The target is a MarR family transcriptional regulator from Streptomyces.

Target sequence: MVTADDRERRAGPPHDPAPDLRSFAVHLRRTNGGVNRLVHAFAGAHGLHATDVRALAAVPDGEEPMTPSRLRAHPGLTSGAVTACPDRLERAGHVRRVRESADRRVVHLYYADGARAPARSQFRPLAEATEAARSRFAPEELSAALRSLTALNEELSRIR

Starting minibinder: DDDDDRFFSLVFLAALSALVAAFDRFDGDDDDDGDDGSFSTFLSVLQQFQDLLDNIFQIFIQRRQQ

Modelled complex:
């Protein structure tokens, strides 16, 4: 027989059960699909492939200015069926070609002045949705999340 | 395993926080649009976020199939 005190403790304020692994995986897939859809929408609006959007992130990589050859050969961009194309990025107004080396055959790639506004506009709703979701978590949960990431980075640093 | 699920949930929450922070820096007036560091960072974090989601999903699939 359960006492009234035991029953009251069991019926206390509701608390979410531990995360269900199946539900978590489903939500991860849905989230990834949503983000991927937004990247493809951005690319499609500008006559780009998703690989070109990945290449755009790499433009300032390295100690030397980016070149078309280095961009096409960039490690994160060579495994797909579609190769990143500096010409598509330039035509879309996202990068500009500059000849500033003593060797005039050398072309450097920089972000174009007009590259940021379309990206800002396209990805602002994602950022807003993400902040709205994040803001539902307690500060303690967010602190734990940061500590988990910090611990992971420390362990990864030791693998080399 | 419940401990593993909680760990990955926390990593995901940290990644969300990083994505928001990267966009806010990109969108903010404090960054010089001419230098573009924040734009590149946001695009990179977005890609890393997508890759993280896919990697975590694959880990969950492998665990259930073993």
């Amino acid at each position: 027989m359960v006492t009234a005190d035991d029953r009251e403790r069991r019926a206390g304020p509701p608390h979410d059960p531990a995360p269900d692994l199946r539900s978590f995986a489903v939500h991860l897939r849905r989230t990834n699909g949503g983000v991927n859809r937004l990247v493809h929408a951005f690319a499609g609006a500008h006559g780009l492939h998703a690989t070109d959007v990945r290449a755009l992130a790499a433009v300032p990589d390295g100690e030397e200015p980016m070149t078309p050859s280095r961009l096409r050969a960039h490690p994160g961009l060579t495994s797909g069926a579609v190769t990143a194309c500096p010409d598509r990025l330039e035509r879309a107004g996202h990068v500009r070609r500059v000849r500033e080396s003593a060797d005039r055959r050398v072309v450097h790639l920089y972000y174009a002045d007009g590259a940021r506004a379309p990206a800002r506009s396209q990805f602002r709703p994602l950022a807003e949705a993400t902040e709205a979701a994040r803001s539902r978590f307690a500060p303690e949960e967010l602190s734990a999340a940061l500590r988990s990431l910090t611990a992971l980075n420390e362990e990864l640093s030791r693998i080399r | 395993d419940d401990d593993d699920d909680r760990f990955f949930s926390l990593v995901f929450l940290a990644a969300l926080s990083a994505l928001v922070a990267a966009f806010d820096r990109f969108d903010g007036d404090d960054d010089d649009d001419g230098d573009d560091g924040s734009f590149s960072t946001f695009l990179s974090v977005l890609q890393q976020f997508q890759d993280l989601l896919d990697n975590i999903f694959q880990i969950f699939i492998q665990r259930r199939q073993q």

All structures and binding effects here are computed rather than measured, and would need experiments to confirm them.

## Variant 1

How do D5E and S17P affect the starting binder? Predicted binding strength decreases. Binder D5 rests against target L21, while S17 only grazes target R134. The variant cannot be placed reliably, so its contacts are unknown. Glutamate keeps the charge, but proline removes a backbone hydrogen bond and may disrupt the first helix. The starting design remains the baseline.

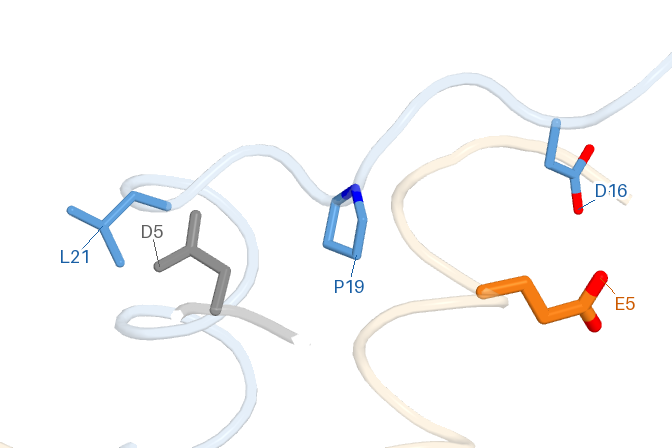
D5E, overlaid on the baseline pose near target P19 and L21, with the old side chain gray, the new one orange and target residues blue. In every panel, a dashed line is a polar contact in that particular model; the text goes by what most predictions agree on, which may be fewer bonds.

## Variant 2

Do F42L, L46M and L53T do anything to binding? Yes, they are predicted to weaken it. In the binder's second helix, F42 and L46 both lie against target F123, and L53 against target T31 and N32. No dependable pose emerges. Reshaping these hydrophobic contacts together may loosen the fit, and threonine is also a poor helix former. None is kept.

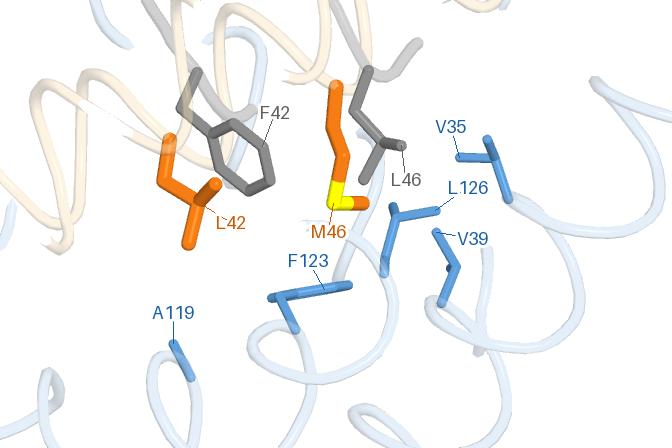
L46M and F42L near target V35, F123 and L126.

## Variant 3

Is the L16N, S17R variant predicted to bind more strongly? No, it appears to bind more weakly. Binder L16 sits against target T130, and S17 lies just within reach of target R134. The new pose is uncertain, but asparagine plausibly sacrifices a nonpolar contact, while arginine could bring like charges together. The baseline stands.

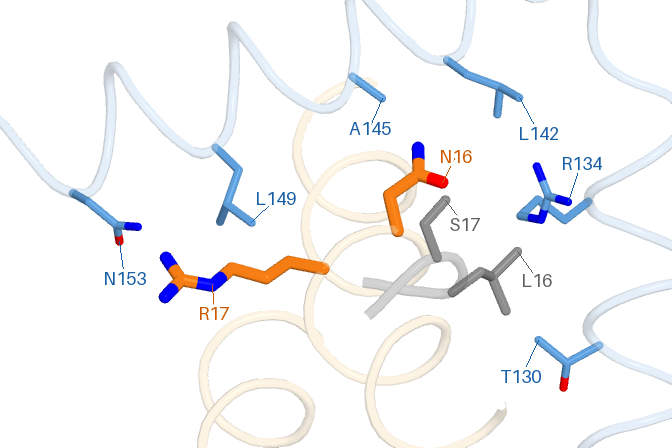
L16N and S17R, overlaid on the baseline pose near target T130 and R134.

## Variant 4

Would V20A, D27M and F60S compromise the binder's hold? Unlikely; the predicted hold stays about the same. Binder A20 only brushes target T130. M27 gives up salt bridges to target R120 and R124 but lies along both, and also F123 and A127. S60 keeps target L21 while losing F24, A25 and L28. New packing, including binder L16 against target A133 and R134, may offset the losses. The baseline is unchanged.

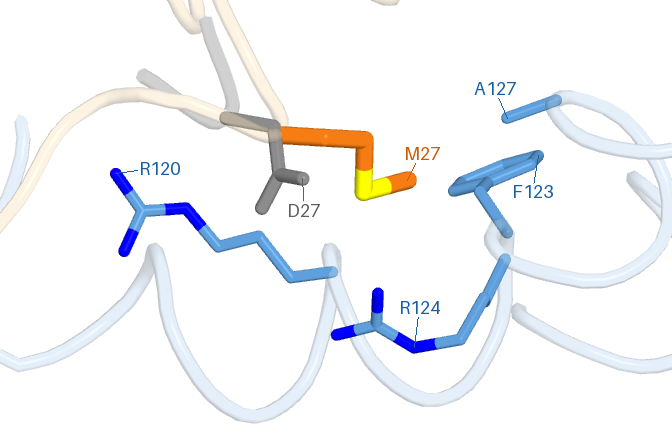
D27M among target R120, F123, R124 and A127.

## Variant 5

Would V11I, Q47F and R64L hurt how the binder sticks? No, they are expected to help. Binder Q47 meets only target R54, whereas F47 also covers V39 and V53, a hydrophobic patch suited to an aromatic ring. L64 removes a positive charge beside target R22 and packs against both R22 and L21. I11 makes only slight contact with target S148 and L149. Better burial and less repulsion probably contribute, and all three substitutions enter the baseline.

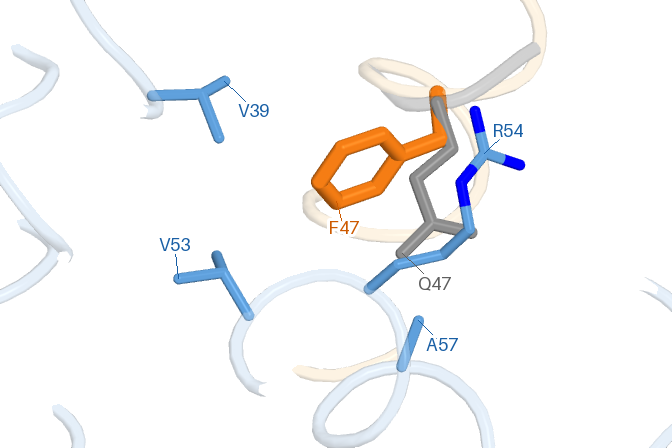
Q47F beside target V39, V53, R54 and A57.

## Variant 6

Do V20E, L46N and D54I improve, impair or maintain binding? They are predicted to impair it greatly. Binder V20 contacts target T130 and E131, L46 contacts target F123, and D54 skims target N32. The variant has no trustworthy pose. Glutamate near E131 could be repelled, and asparagine is a poor partner for a phenyl ring. The baseline stays.

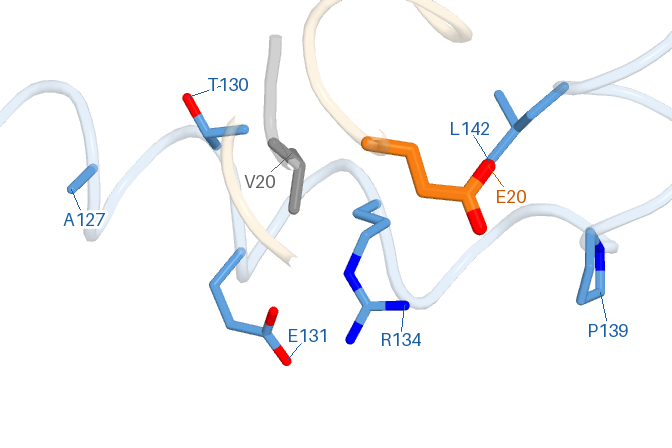
V20E near target T130, E131 and R134.

## Variant 7

What is the impact of D5S, F42Y, Q50H and D54A? Predicted binding is essentially unaffected. Binder S5 settles against target F24, and Y42 keeps the contact with target F123. Like the glutamine it replaces, H50 touches target V35 and hydrogen-bonds at N32; it also bonds to N36. A54 stays marginal beside target N32. The main roles seem preserved, and none of these substitutions is carried forward.

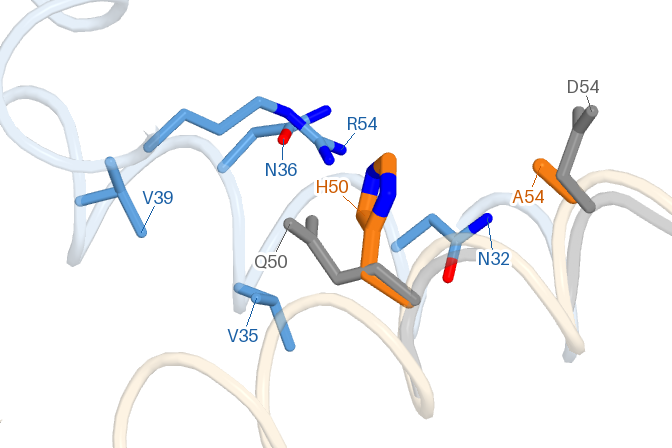
Q50H and D54A near target N32, V35 and N36.

## Variant 8

Do D36F, F49N and L64V change binding at all? Yes, the prediction is much weaker binding. Binder loop residue D36 lies against target Y111 and forms a salt bridge with R116, which phenylalanine cannot do. Binder F49 covers target T31, and L64 reaches target L21 and R22. Smaller replacements may leave those surfaces exposed, though no reliable pose is available to show it. All are discarded.

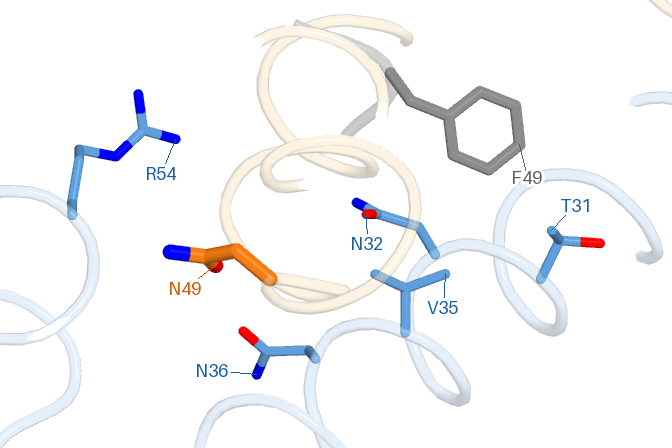
F49N, overlaid on the baseline pose near target T31, N32 and V35.

## Variant 9

Is binding predicted to be stronger with D27S, L43R, Q50M and F60L? No, it appears far weaker, and the pose is unresolved. Binder L43 packs against target L56 and A57, where arginine would probably bury a charge. S27 cannot retain the salt bridges to target R120 and R124, nor M50 the side-chain bond to target N32. F60L is a less likely culprit, since even serine was tolerated there. The baseline holds.

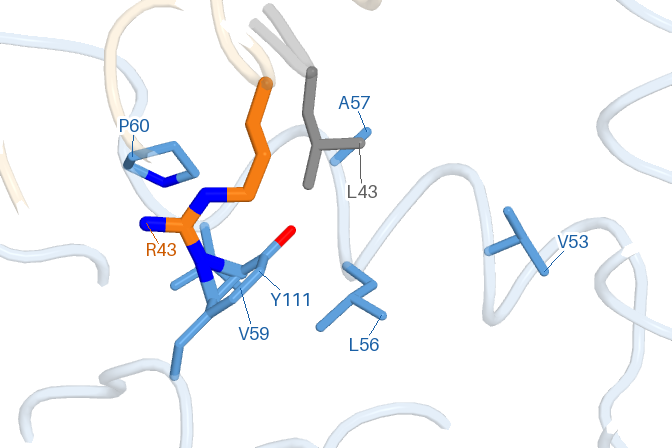
L43R near target V53, L56 and A57.

## Variant 10

Would D2E, L13F and D54P compromise the hold on the target? Yes, the model suggests so. Binder D2 has no consistent partner, but L13 fits against target F137, E141 and L142, where a ring may be too bulky. D54 hardly contacts the target, yet proline there could kink the second helix. With the pose in doubt, these remain inferences, and nothing is kept.

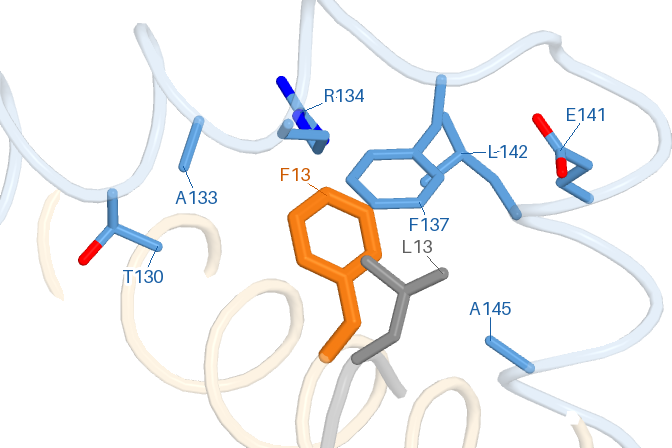
L13F near target F137, E141 and L142.

## Variant 11

Would V20A and D54R hurt binding? No, little effect is predicted. Binder A20 has a lighter touch on target T130 and E131, while binder L16 again picks up target A133 and R134, perhaps compensating. The new arginine finds no lasting partner, but the aspartate had only grazed target N32. The baseline is retained.

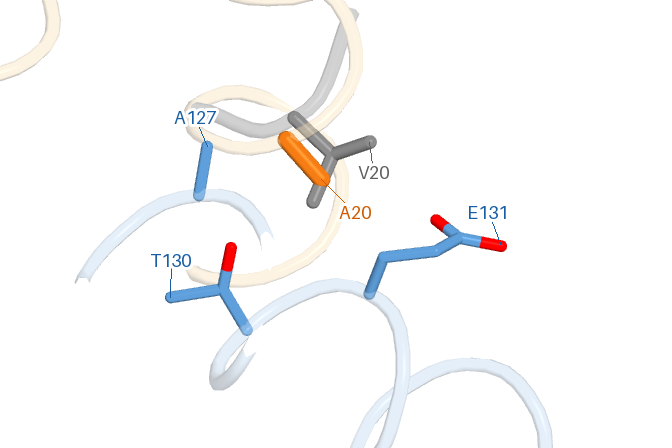
V20A beside target A127, T130 and E131.

## Variant 12

Do D5L, D35S, F39L and F60S improve, impair or maintain binding? They are predicted to improve it greatly. Binder D5 only skirts target L21 and F24, whereas L5 packs against P19, D20 and F24, removing a negative charge from that neighborhood. Binder S35 gains a backbone hydrogen bond to target R116. L39 keeps target Y111, A115 and R116 but loses A119.

Binder S60 retains only target L21, while binder F8 gains L21 and F24, perhaps using the vacated space. F60S also appeared in a neutral variant, so it may need these companions to help, if it helps at all. All four join the baseline.

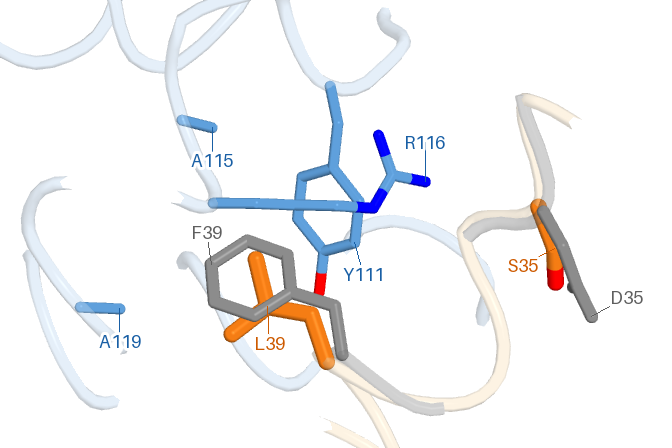
F39L and D35S near target Y111, A115, R116 and A119.

## Variant 13

How do S9Q, L39I, D54R and L64P affect binding? Predicted strength falls sharply. Binder Q9 gains packing on target F24, but I39 shifts from target A115 and R116 toward F42, L56 and A119. The binder's loop loses its hydrogen bond and salt bridge to target R116. P64 abandons target L21 and R22 and may fray the helix end. Binder R54 now approaches the target's own R54, a possible repulsion absent when D54R was tolerated earlier. The baseline stays.

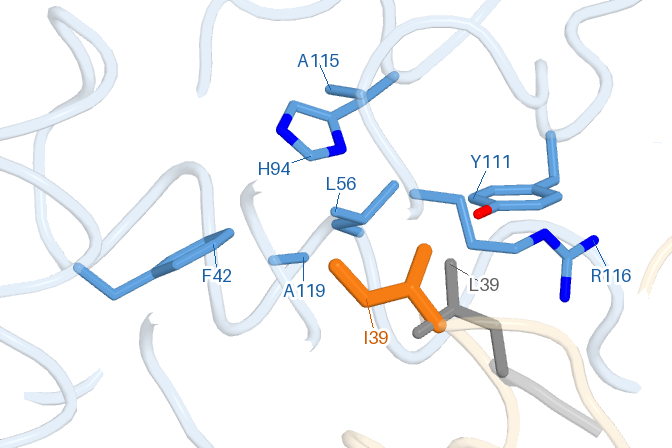
L39I among target F42, L56, Y111 and A119.

## Variant 14

Do F23L and F42M do anything to binding? Yes, they are predicted to strengthen it. Binder F23 spans target R120, F123, R124 and A127; L23 instead sits against L126, A127 and T130. M42 keeps target F123, and binder L43 now reaches F123 and V53 too. Replacing both rings may let the helices nestle closer, outweighing the lost salt bridge from binder D27 to target R120. Both substitutions become part of the baseline.

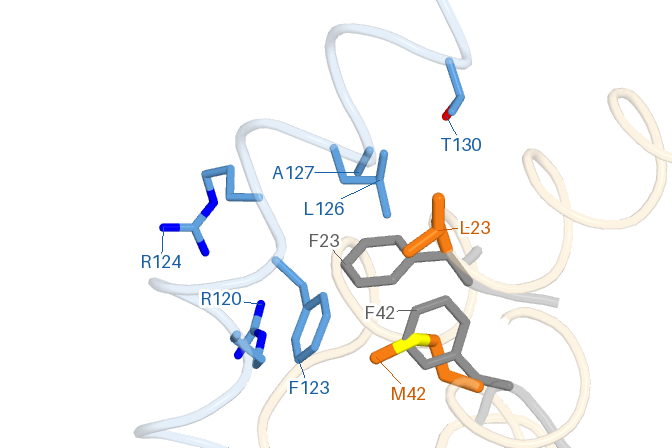
F23L and F42M near target F123, L126, A127 and T130.

## Variant 15

Is the I11V, D27A, L43M, F47A variant predicted to bind more strongly? No, it appears to bind much more weakly. Binder A47 loses target V39 and V53 and scarcely reaches R54 and A57. M43 also leaves target A57 and L56, though it gains target F42. A27 forfeits the salt bridge to target R124 without the packing methionine offered, while V11 changes little. The emptied patch around position 47 is a plausible cause. None is adopted.

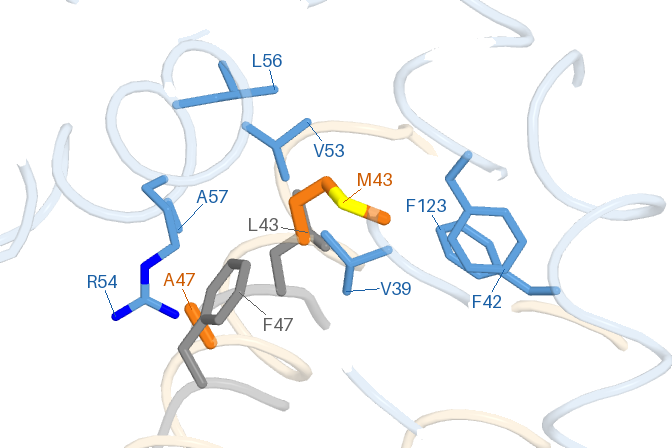
L43M and F47A near target V39, V53, L56 and A57.

## Variant 16

Would F26Y, S40Y and S44T compromise the binder's hold? Yes, the predicted hold is far looser. Binder F26 lies across target R116, A119 and R120, but Y26 keeps only R120. Y40 packs against target L56 and Y111 yet loses serine's hydrogen bond to the L56 backbone. T44, like serine, just brushes target A57. Binder L39, L43 and L46 also lose contacts, suggesting that the added bulk displaces the second helix. The baseline is unchanged.

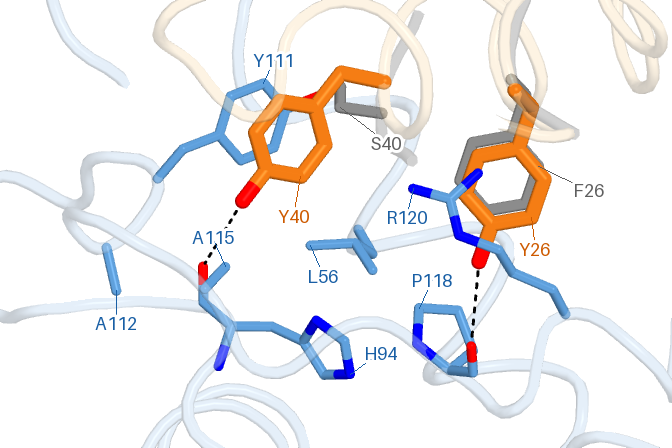
S40Y and F26Y near target L56, Y111 and R120.

## Variant 17

Would S9M, L23Y, D32W and D51E hurt how the binder sticks? Yes, they are predicted to hurt considerably. Binder Y23 leaves target L126 and T130 for the site phenylalanine once occupied, adding a hydrogen bond to the R120 backbone. E51 loses aspartate's salt bridge to target R54. M9 gains target F24, and W32 gains target Y111 and R116. The contacts alone do not explain so large a drop, and the variant is dropped.

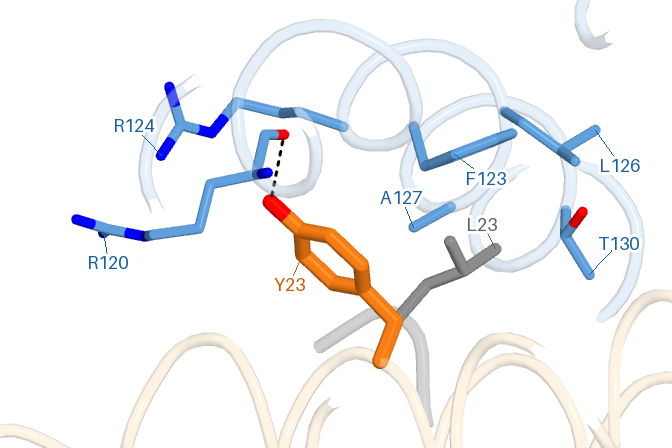
L23Y among target R120, F123, R124 and A127.

## What the predictions favor

The best design is variant 14, which carries D5L, V11I, F23L, D35S, F39L, F42M, Q47F, F60S and R64L. It has a confidently modelled interface and is predicted to bind far better than the start.

Final sequence: DDDDLRFFSLIFLAALSALVAALDRFDGDDDDDGSDGSLSTMLSVLFQFQDLLDNIFQISIQRLQQ

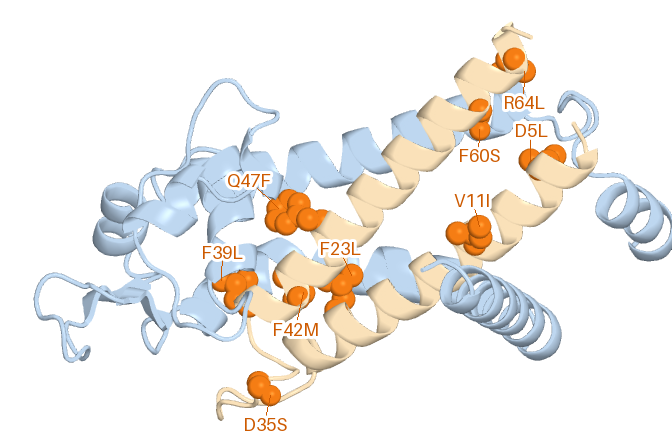
The final complex, with the target pale blue, the binder pale orange and side chains that differ from the start as orange spheres.

Because substitutions came in groups, individual preferences are inferences. The predictions favor two helices with closely fitted hydrophobic faces. On the binder's first helix, L5 and F8 cover target F24, L13 meets F137 and L142, L16 and L23 flank T130, and F26 lies across R116 to R120. On the second, M42 and L43 meet target F123, L46 meets V35 and L126, F47 covers V39 and V53, and L64 reaches L21 and R22.

Polar groups are favored where they have partners: binder D27 with target R124, D51 with R54, a small S40 with the L56 backbone, and glutamine or histidine at 50 with N32 and N36. Binder positions 20 and 60 tolerate small side chains. The predictions discourage helical prolines, like charges close together, polar replacements for the packed leucines, shrinking F47, and bulky rings at 13, 23 or 40.